The target is a eukaryotic BolA-like protein, whose residues carry no prefix here: MGVSKKVVEAALQSKLNPTFLSVLDTSGGCGASFMVEIASAAFEGKRLLERHRLVNAALADEMKEIHALSVTKALTPQQWQEQAQTSKTS

The starting antibody Fv, with heavy (H:) and light (L:) chains each numbered sequentially: VH: QVQLVQSGAEVKKPGASVKVSCKASGYISANDEIHWVRQAPGQRLEWMGDIEIISGKTGYNQKFKGRVTITRDTSASTAYMELSSLRSEDTAVYYCARGDIFALDSWGQGTLVTVSS VL: DIVMTQSPLSLPVTPGEPASISCRSRQSLLDKYGIPTLAWYLQKPGQSPQLLIYKISNRFSGVPDRFSGSGSGTDFTLKISRVEAEDVGVYYCFQTQDGVGTFGGGTKLEIK

The predicted pose of the binder on its target:
Amino acid sequence: MGVSKKVVEAALQSKLNPTFLSVLDTSGGCGASFMVEIASAAFEGKRLLERHRLVNAALADEMKEIHALSVTKALTPQQWQEQAQTSKTS
Amino acid sequence: QVQLVQSGAEVKKPGASVKVSCKASGYISANDEIHWVRQAPGQRLEWMGDIEIISGKTGYNQKFKGRVTITRDTSASTAYMELSSLRSEDTAVYYCARGDIFALDSWGQGTLVTVSS
Amino acid sequence: DIVMTQSPLSLPVTPGEPASISCRSRQSLLDKYGIPTLAWYLQKPGQSPQLLIYKISNRFSGVPDRFSGSGSGTDFTLKISRVEAEDVGVYYCFQTQDGVGTFGGGTKLEIK
Repeated sequence: MGVSKKVVEAALQSKLNPTFLSVLDTSGGCGASFMVEIASAAFEGKRLLERHRLVNAALADEMKEIHALSVTKALTPQQWQEQAQTSKTS
Repeated sequence: QVQLVQSGAEVKKPGASVKVSCKASGYISANDEIHWVRQAPGQRLEWMGDIEIISGKTGYNQKFKGRVTITRDTSASTAYMELSSLRSEDTAVYYCARGDIFALDSWGQGTLVTVSS
Repeated sequence: DIVMTQSPLSLPVTPGEPASISCRSRQSLLDKYGIPTLAWYLQKPGQSPQLLIYKISNRFSGVPDRFSGSGSGTDFTLKISRVEAEDVGVYYCFQTQDGVGTFGGGTKLEIK
């Protein structure tokens, strides 16, 4: 049965208090797969693997019903602002 | 697609240092890590360390602790690996690779460093 | 460091036949929240390594579907359903579960 996008968003909002959050259902609306981009001060001082662990911990209950979770960005608010302003094509 | 181009081969004497550069052409992401991996002749791949591009935070294989320094220059899209107090057993091809915590999806061409008396 | 042990060290295979390569970690690559960092690389003769499989079982873009990965905990397997001549090289497993990377010892796949 999957999990609604709103439930995933609520859990991440509650546990990580993000300054940016984007959750995409990649299973065609079935709630079985999600892609997450997130910016949170909770990531400050943490290496990328630990940031992924924080996201997975925030979704521990929801992961019981989810087949796949892809965290494509897990940045601090400062890192989020910097990456948005310094994109480069070559 | 990101291409990684490394500096050229080097010949060094024992006790010297070497600094290998790794320039990324194409997309540069703040989420990227640059890893350094070496391979002695006929031997397996050996992970040396990594650097997060946006933060500059590093991790090192303890085997090389004190001798390896990994840095980056984000304005030049270039990472560096410096290995000091060279020994003959440091003769190897040194690779840089780009990726995230899951996978190293782009690899440089390798830089041969030869350490001989 | 998490020691990674591969077997076999050398794997001669007749073209068209399957191949299976084992990788075992000395300690579990699972944590409470199960973030899998196990990946497989191929180094063809004279080339830099190239990514085949990440997160235990995900094929990287452009990798043929004859390659598959599986496993959990301490035991991981790379399978090639039908070996082709272009598959010759040395296969490595790799992990970064505790922030320090380690490669397995490699498995040299050869055509008989």

All structures and effects on binding are a prediction model's presumably reasonable guesses, and none has been measured.

What does H:I101S + L:D31E + L:Y33R do to the starting design? H:Ile101 in CDR-H3 rests against the target's Leu48, Leu49 and His52. In CDR-L1, L:Asp31 forms a salt bridge with Arg53, and L:Tyr33 lies against Asn56 and Ala57.

Predicted affinity falls sharply, and the antibody cannot be placed reliably. Losing hydrophobic cover on the leucines or bringing a positive charge near Arg53 could each be responsible.

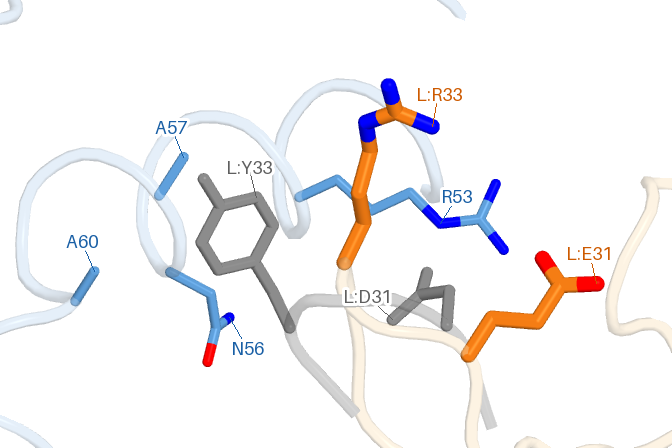
L:Y33R and L:D31E overlaid on the earlier pose near Arg53, Asn56, Ala57 and Ala60, with old side chains gray, new ones orange and target residues blue. Each close-up shows one of several predicted models, with close polar atoms joined by dashes; some don't hold up in repeat predictions, and the text doesn't count them.

How does H:G59Y fare? This CDR-H2 glycine only grazes Arg47.

Predicted affinity falls, with no dependable pose. A large ring may crowd the space around the arginine.

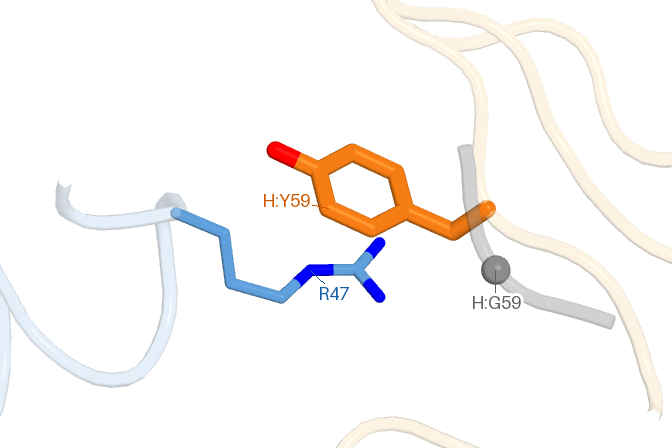
H:G59Y beside Arg47.

What happens with H:D50P? H:Asp50, also in CDR-H2, forms a salt bridge with Arg47.

The swap lowers predicted affinity and leaves the pose uncertain. Proline has no charge to offer the arginine and may also distort the backbone.

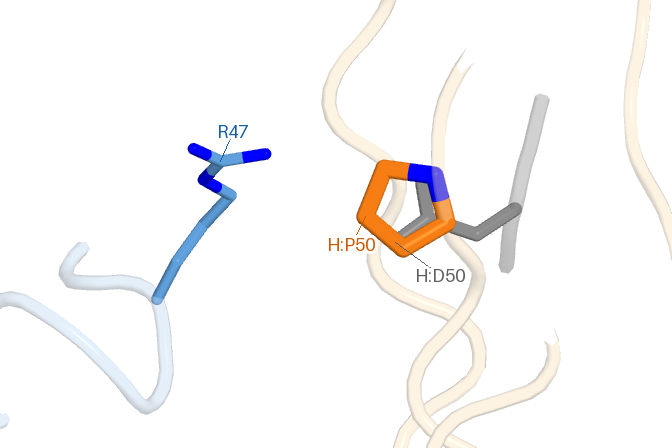
H:D50P beside Arg47.

And with H:D50Y, which puts an aromatic ring in place of that same salt bridge?

Predicted affinity falls steeply, again without a trustworthy pose. Two very different replacements both cost something, which points to their shared loss of negative charge.

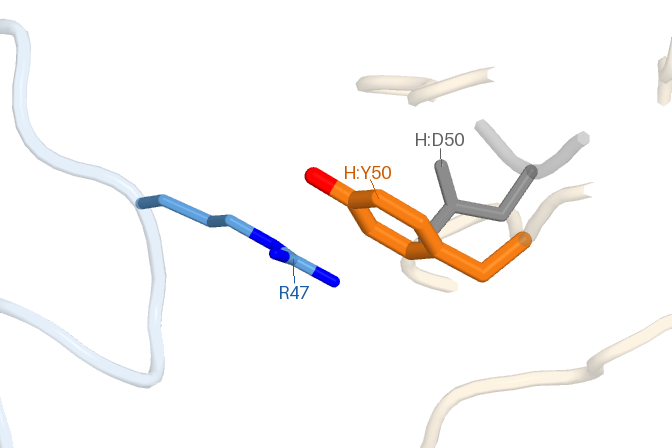
H:D50Y next to Arg47.

What comes of H:G26H + L:Y33K + L:K55W? H:Gly26 brushes Ser90 and L:Lys55 brushes Leu69, while L:Tyr33 sits against Asn56 and Ala57.

The result is a large fall in predicted affinity and no settled pose. As in the first trial, a positive side chain replaces the L:Tyr33 ring and may suit the surface near Arg53 poorly, though neither trial isolates that swap.

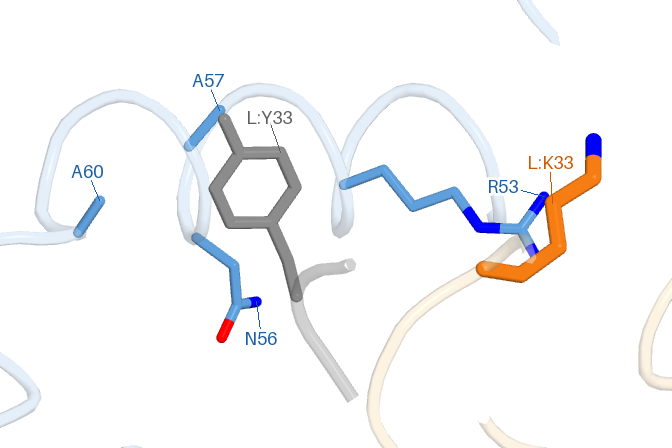
L:Y33K overlaid on the earlier pose near Arg53, Asn56, Ala57 and Ala60.

Where does H:E52G + H:I101A + L:G99D lead? H:Glu52 lies against Arg47 and Leu48, pairing with the arginine's charge and hydrogen bonding to the leucine's backbone. H:Ile101 covers Leu48, Leu49 and His52, and L:Gly99 in CDR-L3 grazes Leu49.

Predicted affinity falls a long way, and the pose becomes unreliable. Trimming two well-connected heavy-chain side chains at once probably removes much of the grip.

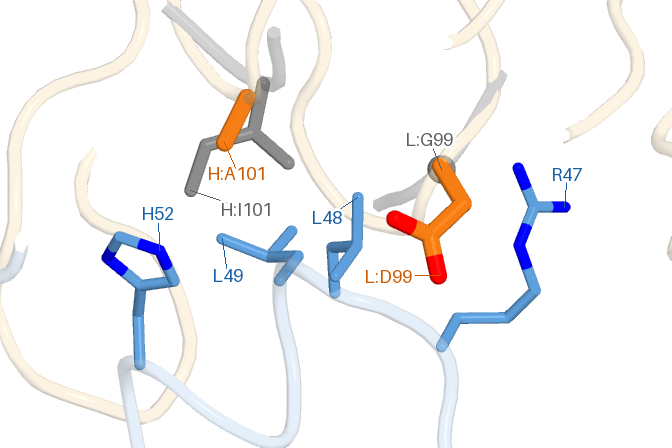
H:I101A and L:G99D overlaid on the earlier pose near Arg47, Leu48, Leu49 and His52.

What about H:S55D alone? This CDR-H2 serine makes only faint contact with Gln79.

Predicted affinity rises, and the variant becomes the current lead. The aspartate lightly touches Arg51 and Gln79, and H:Ile54 now rests on Leu75, while H:Glu33 loses its salt bridge to Arg47 and its packing on Leu48. Attraction to Arg51 may help, but these contacts give no clear explanation.

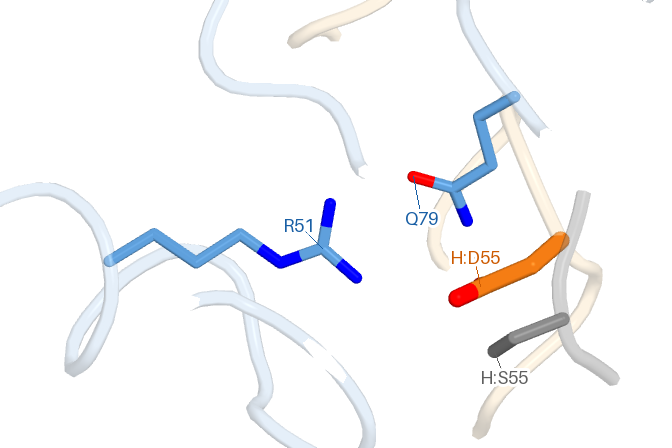
H:S55D near Arg51 and Gln79.

How does the current lead respond to L:D31N + L:G34Q + L:G99Y? L:Asp31 pairs with Arg53, and the two glycines skim Asn56 and Leu49, respectively.

Predicted affinity falls. L:Asn31 has no steady contact, and L:Gln34 only brushes Arg53. L:Tyr33 shifts off Arg53 and gains Ala60. L:Tyr99 settles against Arg47 and Leu49, and L:Thr37 against Leu49, but the added packing apparently cannot make up for the lost hold on Arg53.

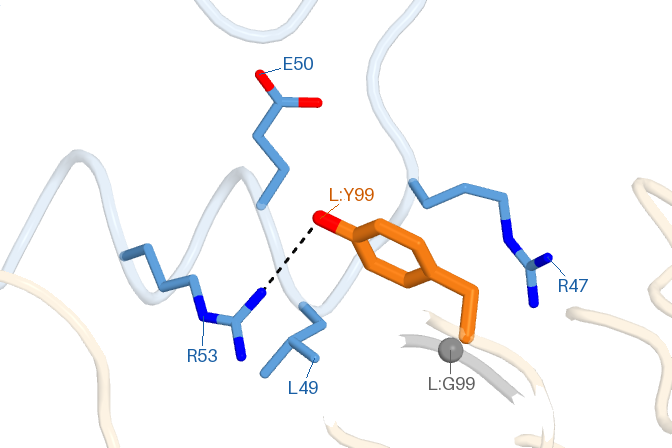
L:G99Y among Arg47, Leu49, Glu50 and Arg53.

What follows from H:Y27P + H:D32N + H:G59R? H:Tyr27 has no lasting target contact, H:Asp32 grazes Leu48, and H:Gly59 grazes Arg47.

Here predicted affinity falls. Neither H:Pro27 nor H:Asn32 engages the target, while H:Arg59 presses against Arg47 and H:Lys57 loses its packing there. Repulsion between the arginines is plausible, although the earlier result with tyrosine suggests that bulk at this position may be a problem in itself.

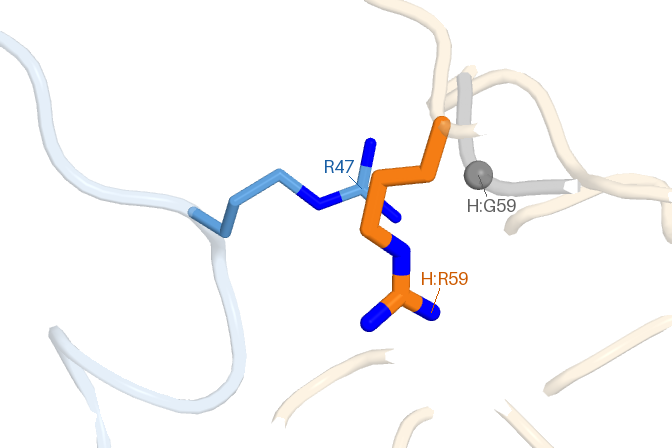
H:G59R beside Arg47.

What is the effect of H:F102Y + L:Y33F + L:I35L? In the current lead, H:Phe102 just reaches His52. L:Tyr33 lies on Arg53 and Ala57, with a backbone hydrogen bond to Asn56, and L:Ile35 nestles among Leu49, His52, Arg53 and Asn56.

Predicted affinity rises, and all three swaps join the current lead. L:Phe33 and L:Leu35 keep their predecessors' contacts, H:Tyr102 has no steady partner, and H:Asp55 gains a hydrogen bond to Gln79. A subtly better hydrophobic fit against the target's helix is possible, but no single swap can take the credit.

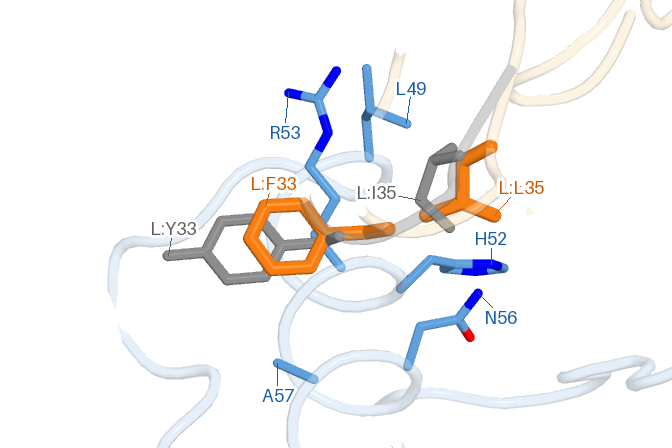
L:I35L and L:Y33F against Leu49, His52, Arg53, Asn56 and Ala57.

How does H:N31S + H:D50Y turn out? H:Asn31 in CDR-H1 now hydrogen bonds to the backbone of Val71 and Thr72, and H:Asp50 still pairs with Arg47.

There is a steep fall in predicted affinity, with no reliable pose. H:D50Y had a similar effect alone, so it could explain this without any contribution from the serine.

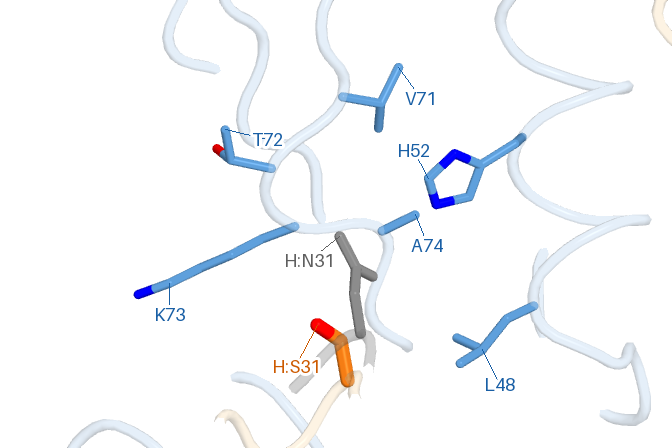
H:N31S overlaid on the earlier pose near Leu48, His52, Val71, Thr72, Lys73 and Ala74.

What does H:D32E + H:D50H bring? The first aspartate skims Leu48, and the second makes the salt bridge to Arg47.

Predicted affinity falls sharply. H:Glu32 still only skims Leu48, and H:His50 hydrogen bonds to Arg47. H:Asn31 gains contact with Lys73, but H:Asp55 loses both its bond to Gln79 and the salt bridge it makes to Arg51 in the current lead. A largely neutral histidine seems a poor substitute for a carboxylate, even when it reaches the same partner.

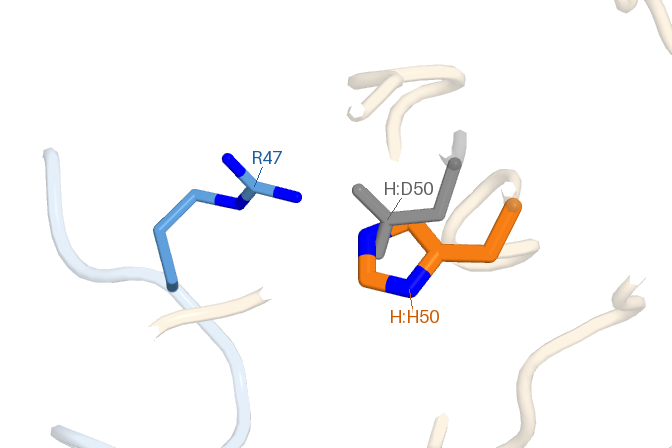
H:D50H beside Arg47.

What does L:G99D do by itself? In the current lead, this glycine has no consistent contact with the target.

Predicted affinity is essentially unchanged, and the swap is not kept. The aspartate rests against Arg47 without forming a salt bridge, while H:Thr58 loses its backbone hydrogen bond to that arginine. The two changes may cancel. This tolerance also suggests that the heavy-chain swaps drove the earlier fall with H:E52G + H:I101A + L:G99D.

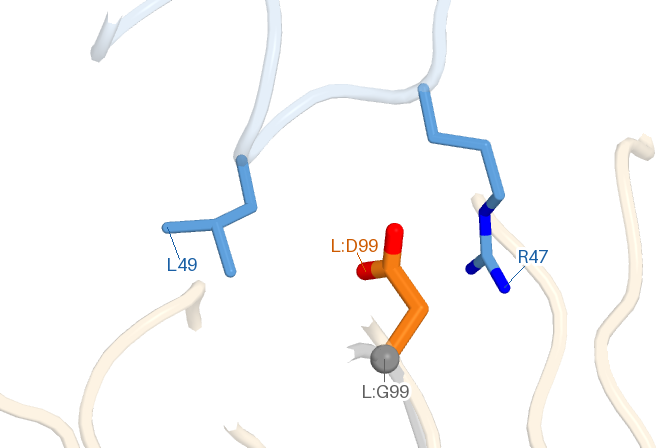
L:G99D near Arg47 and Leu49.

What results from H:N31A + H:D50G + L:T37Y? H:Asn31 bonds to the backbone of Val71 and Thr72, H:Asp50 pairs with Arg47, and L:Thr37 lightly touches Leu49.

Predicted affinity falls heavily, and no convincing pose emerges. Neither alanine nor glycine can supply the lost side-chain bonds. The result fits the other replacements of H:Asp50, though the new tyrosine could also cause crowding.

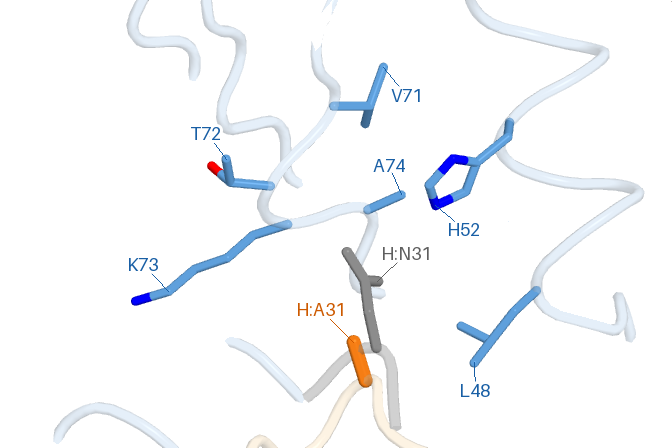
H:N31A overlaid on the earlier pose near Leu48, His52, Val71, Thr72, Lys73 and Ala74.

How about H:N31S + L:F33Y + L:L35M? H:Asn31 holds the backbone of Val71 and Thr72. L:Phe33 lies on Arg53 and Ala57 and bonds through its backbone to Asn56, while L:Leu35 touches Leu49, His52, Arg53 and Asn56.

This trial lowers predicted affinity. H:Ser31 reaches Thr72 but not Val71, L:Tyr33 keeps the packing but lacks the Asn56 bond, and L:Met35 misses Leu49. Each swap sheds a contact, so the cost may be shared.

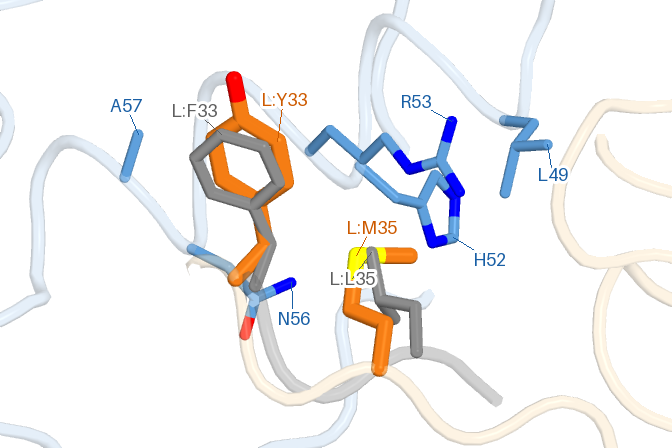
L:L35M and L:F33Y against Leu49, His52, Arg53, Asn56 and Ala57.

What happens with H:E33Q + H:D55S? H:Glu33 by now only grazes Leu48, while H:Asp55 forms a salt bridge with Arg51 and a hydrogen bond with Gln79.

Predicted affinity rises, making this the current lead. H:Gln33 still grazes Leu48, and the restored H:Ser55 merely brushes Gln79. H:Ala30 gains packing on Lys73, and H:Asn31 lets go of Thr72. These contacts do not explain the gain. Neutralizing an unpaired glutamate beside a leucine may ease the cost of shielding it from water, but that swap is not tested alone.

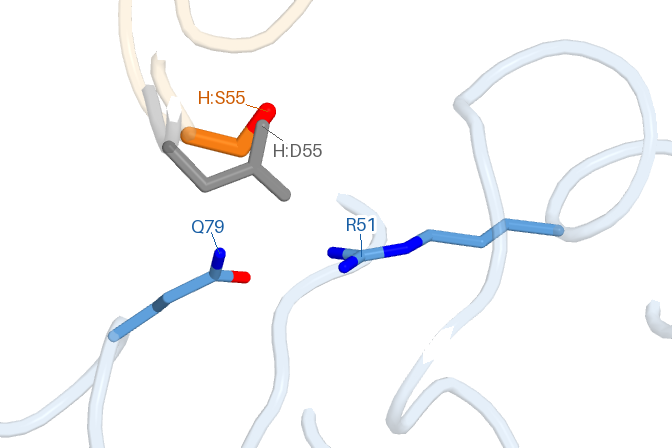
H:D55S near Arg51 and Gln79.

What does H:L104I + L:K32E + L:G99D change? None of the three original residues has a steady contact with the target.

Predicted affinity stays about level, and the current lead stands. H:Ile104 and L:Glu32 make no lasting contact, L:Asp99 again rests on Arg47, and H:Lys57 gains contact with Lys46. Extra negative charge seems to add little when it forms no salt bridge.

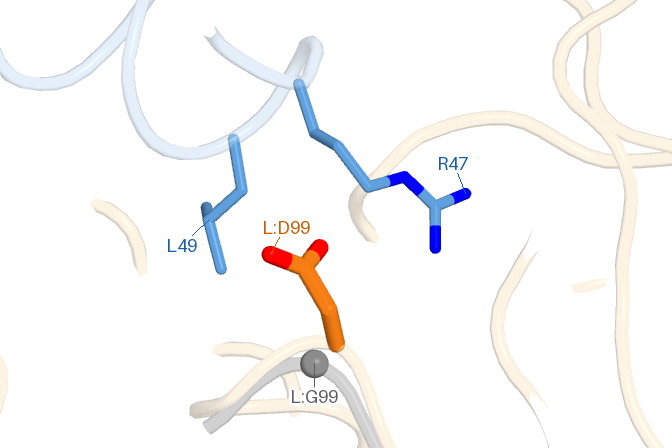
L:G99D alongside Arg47 and Leu49.

The best design overall carries H:E33Q + H:F102Y + L:Y33F + L:I35L, with H:Ser55 back as it began. Its predicted affinity is far above that of the starting design, and its interface is modelled with confidence.

Its sequence is: VH: QVQLVQSGAEVKKPGASVKVSCKASGYISANDQIHWVRQAPGQRLEWMGDIEIISGKTGYNQKFKGRVTITRDTSASTAYMELSSLRSEDTAVYYCARGDIYALDSWGQGTLVTVSS VL: DIVMTQSPLSLPVTPGEPASISCRSRQSLLDKFGLPTLAWYLQKPGQSPQLLIYKISNRFSGVPDRFSGSGSGTDFTLKISRVEAEDVGVYYCFQTQDGVGTFGGGTKLEIK

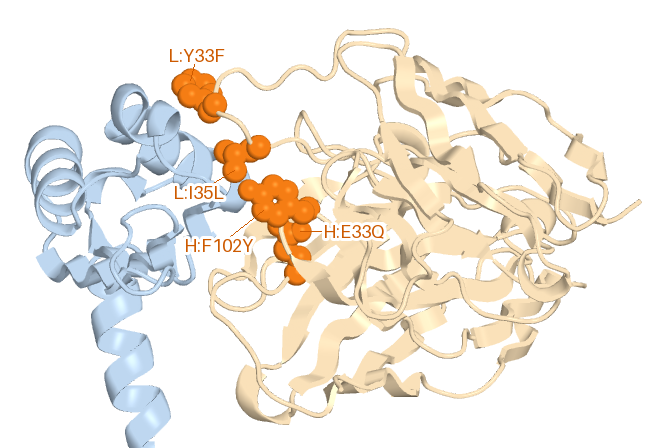
The final complex, with the target pale blue, the binder pale orange and side chains that differ from the start shown as orange spheres.

What does this target want from a binder? The predictions favor acidic side chains placed to pair with two arginines: H:Asp50 and H:Glu52 for Arg47 in a loop, and L:Asp31 for Arg53 in a helix. The evidence is strongest for H:Asp50, since every variant replacing it lowers predicted affinity, whereas the other two are only changed alongside further swaps.

Along the helical surface, the predictions favor hydrophobic cover, with H:Ile101 over Leu48, Leu49 and His52, L:Leu35 reaching from Leu49 to Asn56, and the L:Phe33 ring on Arg53 and Ala57. The polar amide of H:Asn31 adds hydrogen bonds to His52 and the Val71 backbone.

They argue against bulk at H:Gly59 and, less firmly, against a positive charge in place of L:Phe33 or a smaller side chain in place of H:Ile101. Acidity is not favored everywhere: it makes little difference at L:Gly99, and the best design has neutral H:Gln33 and H:Ser55.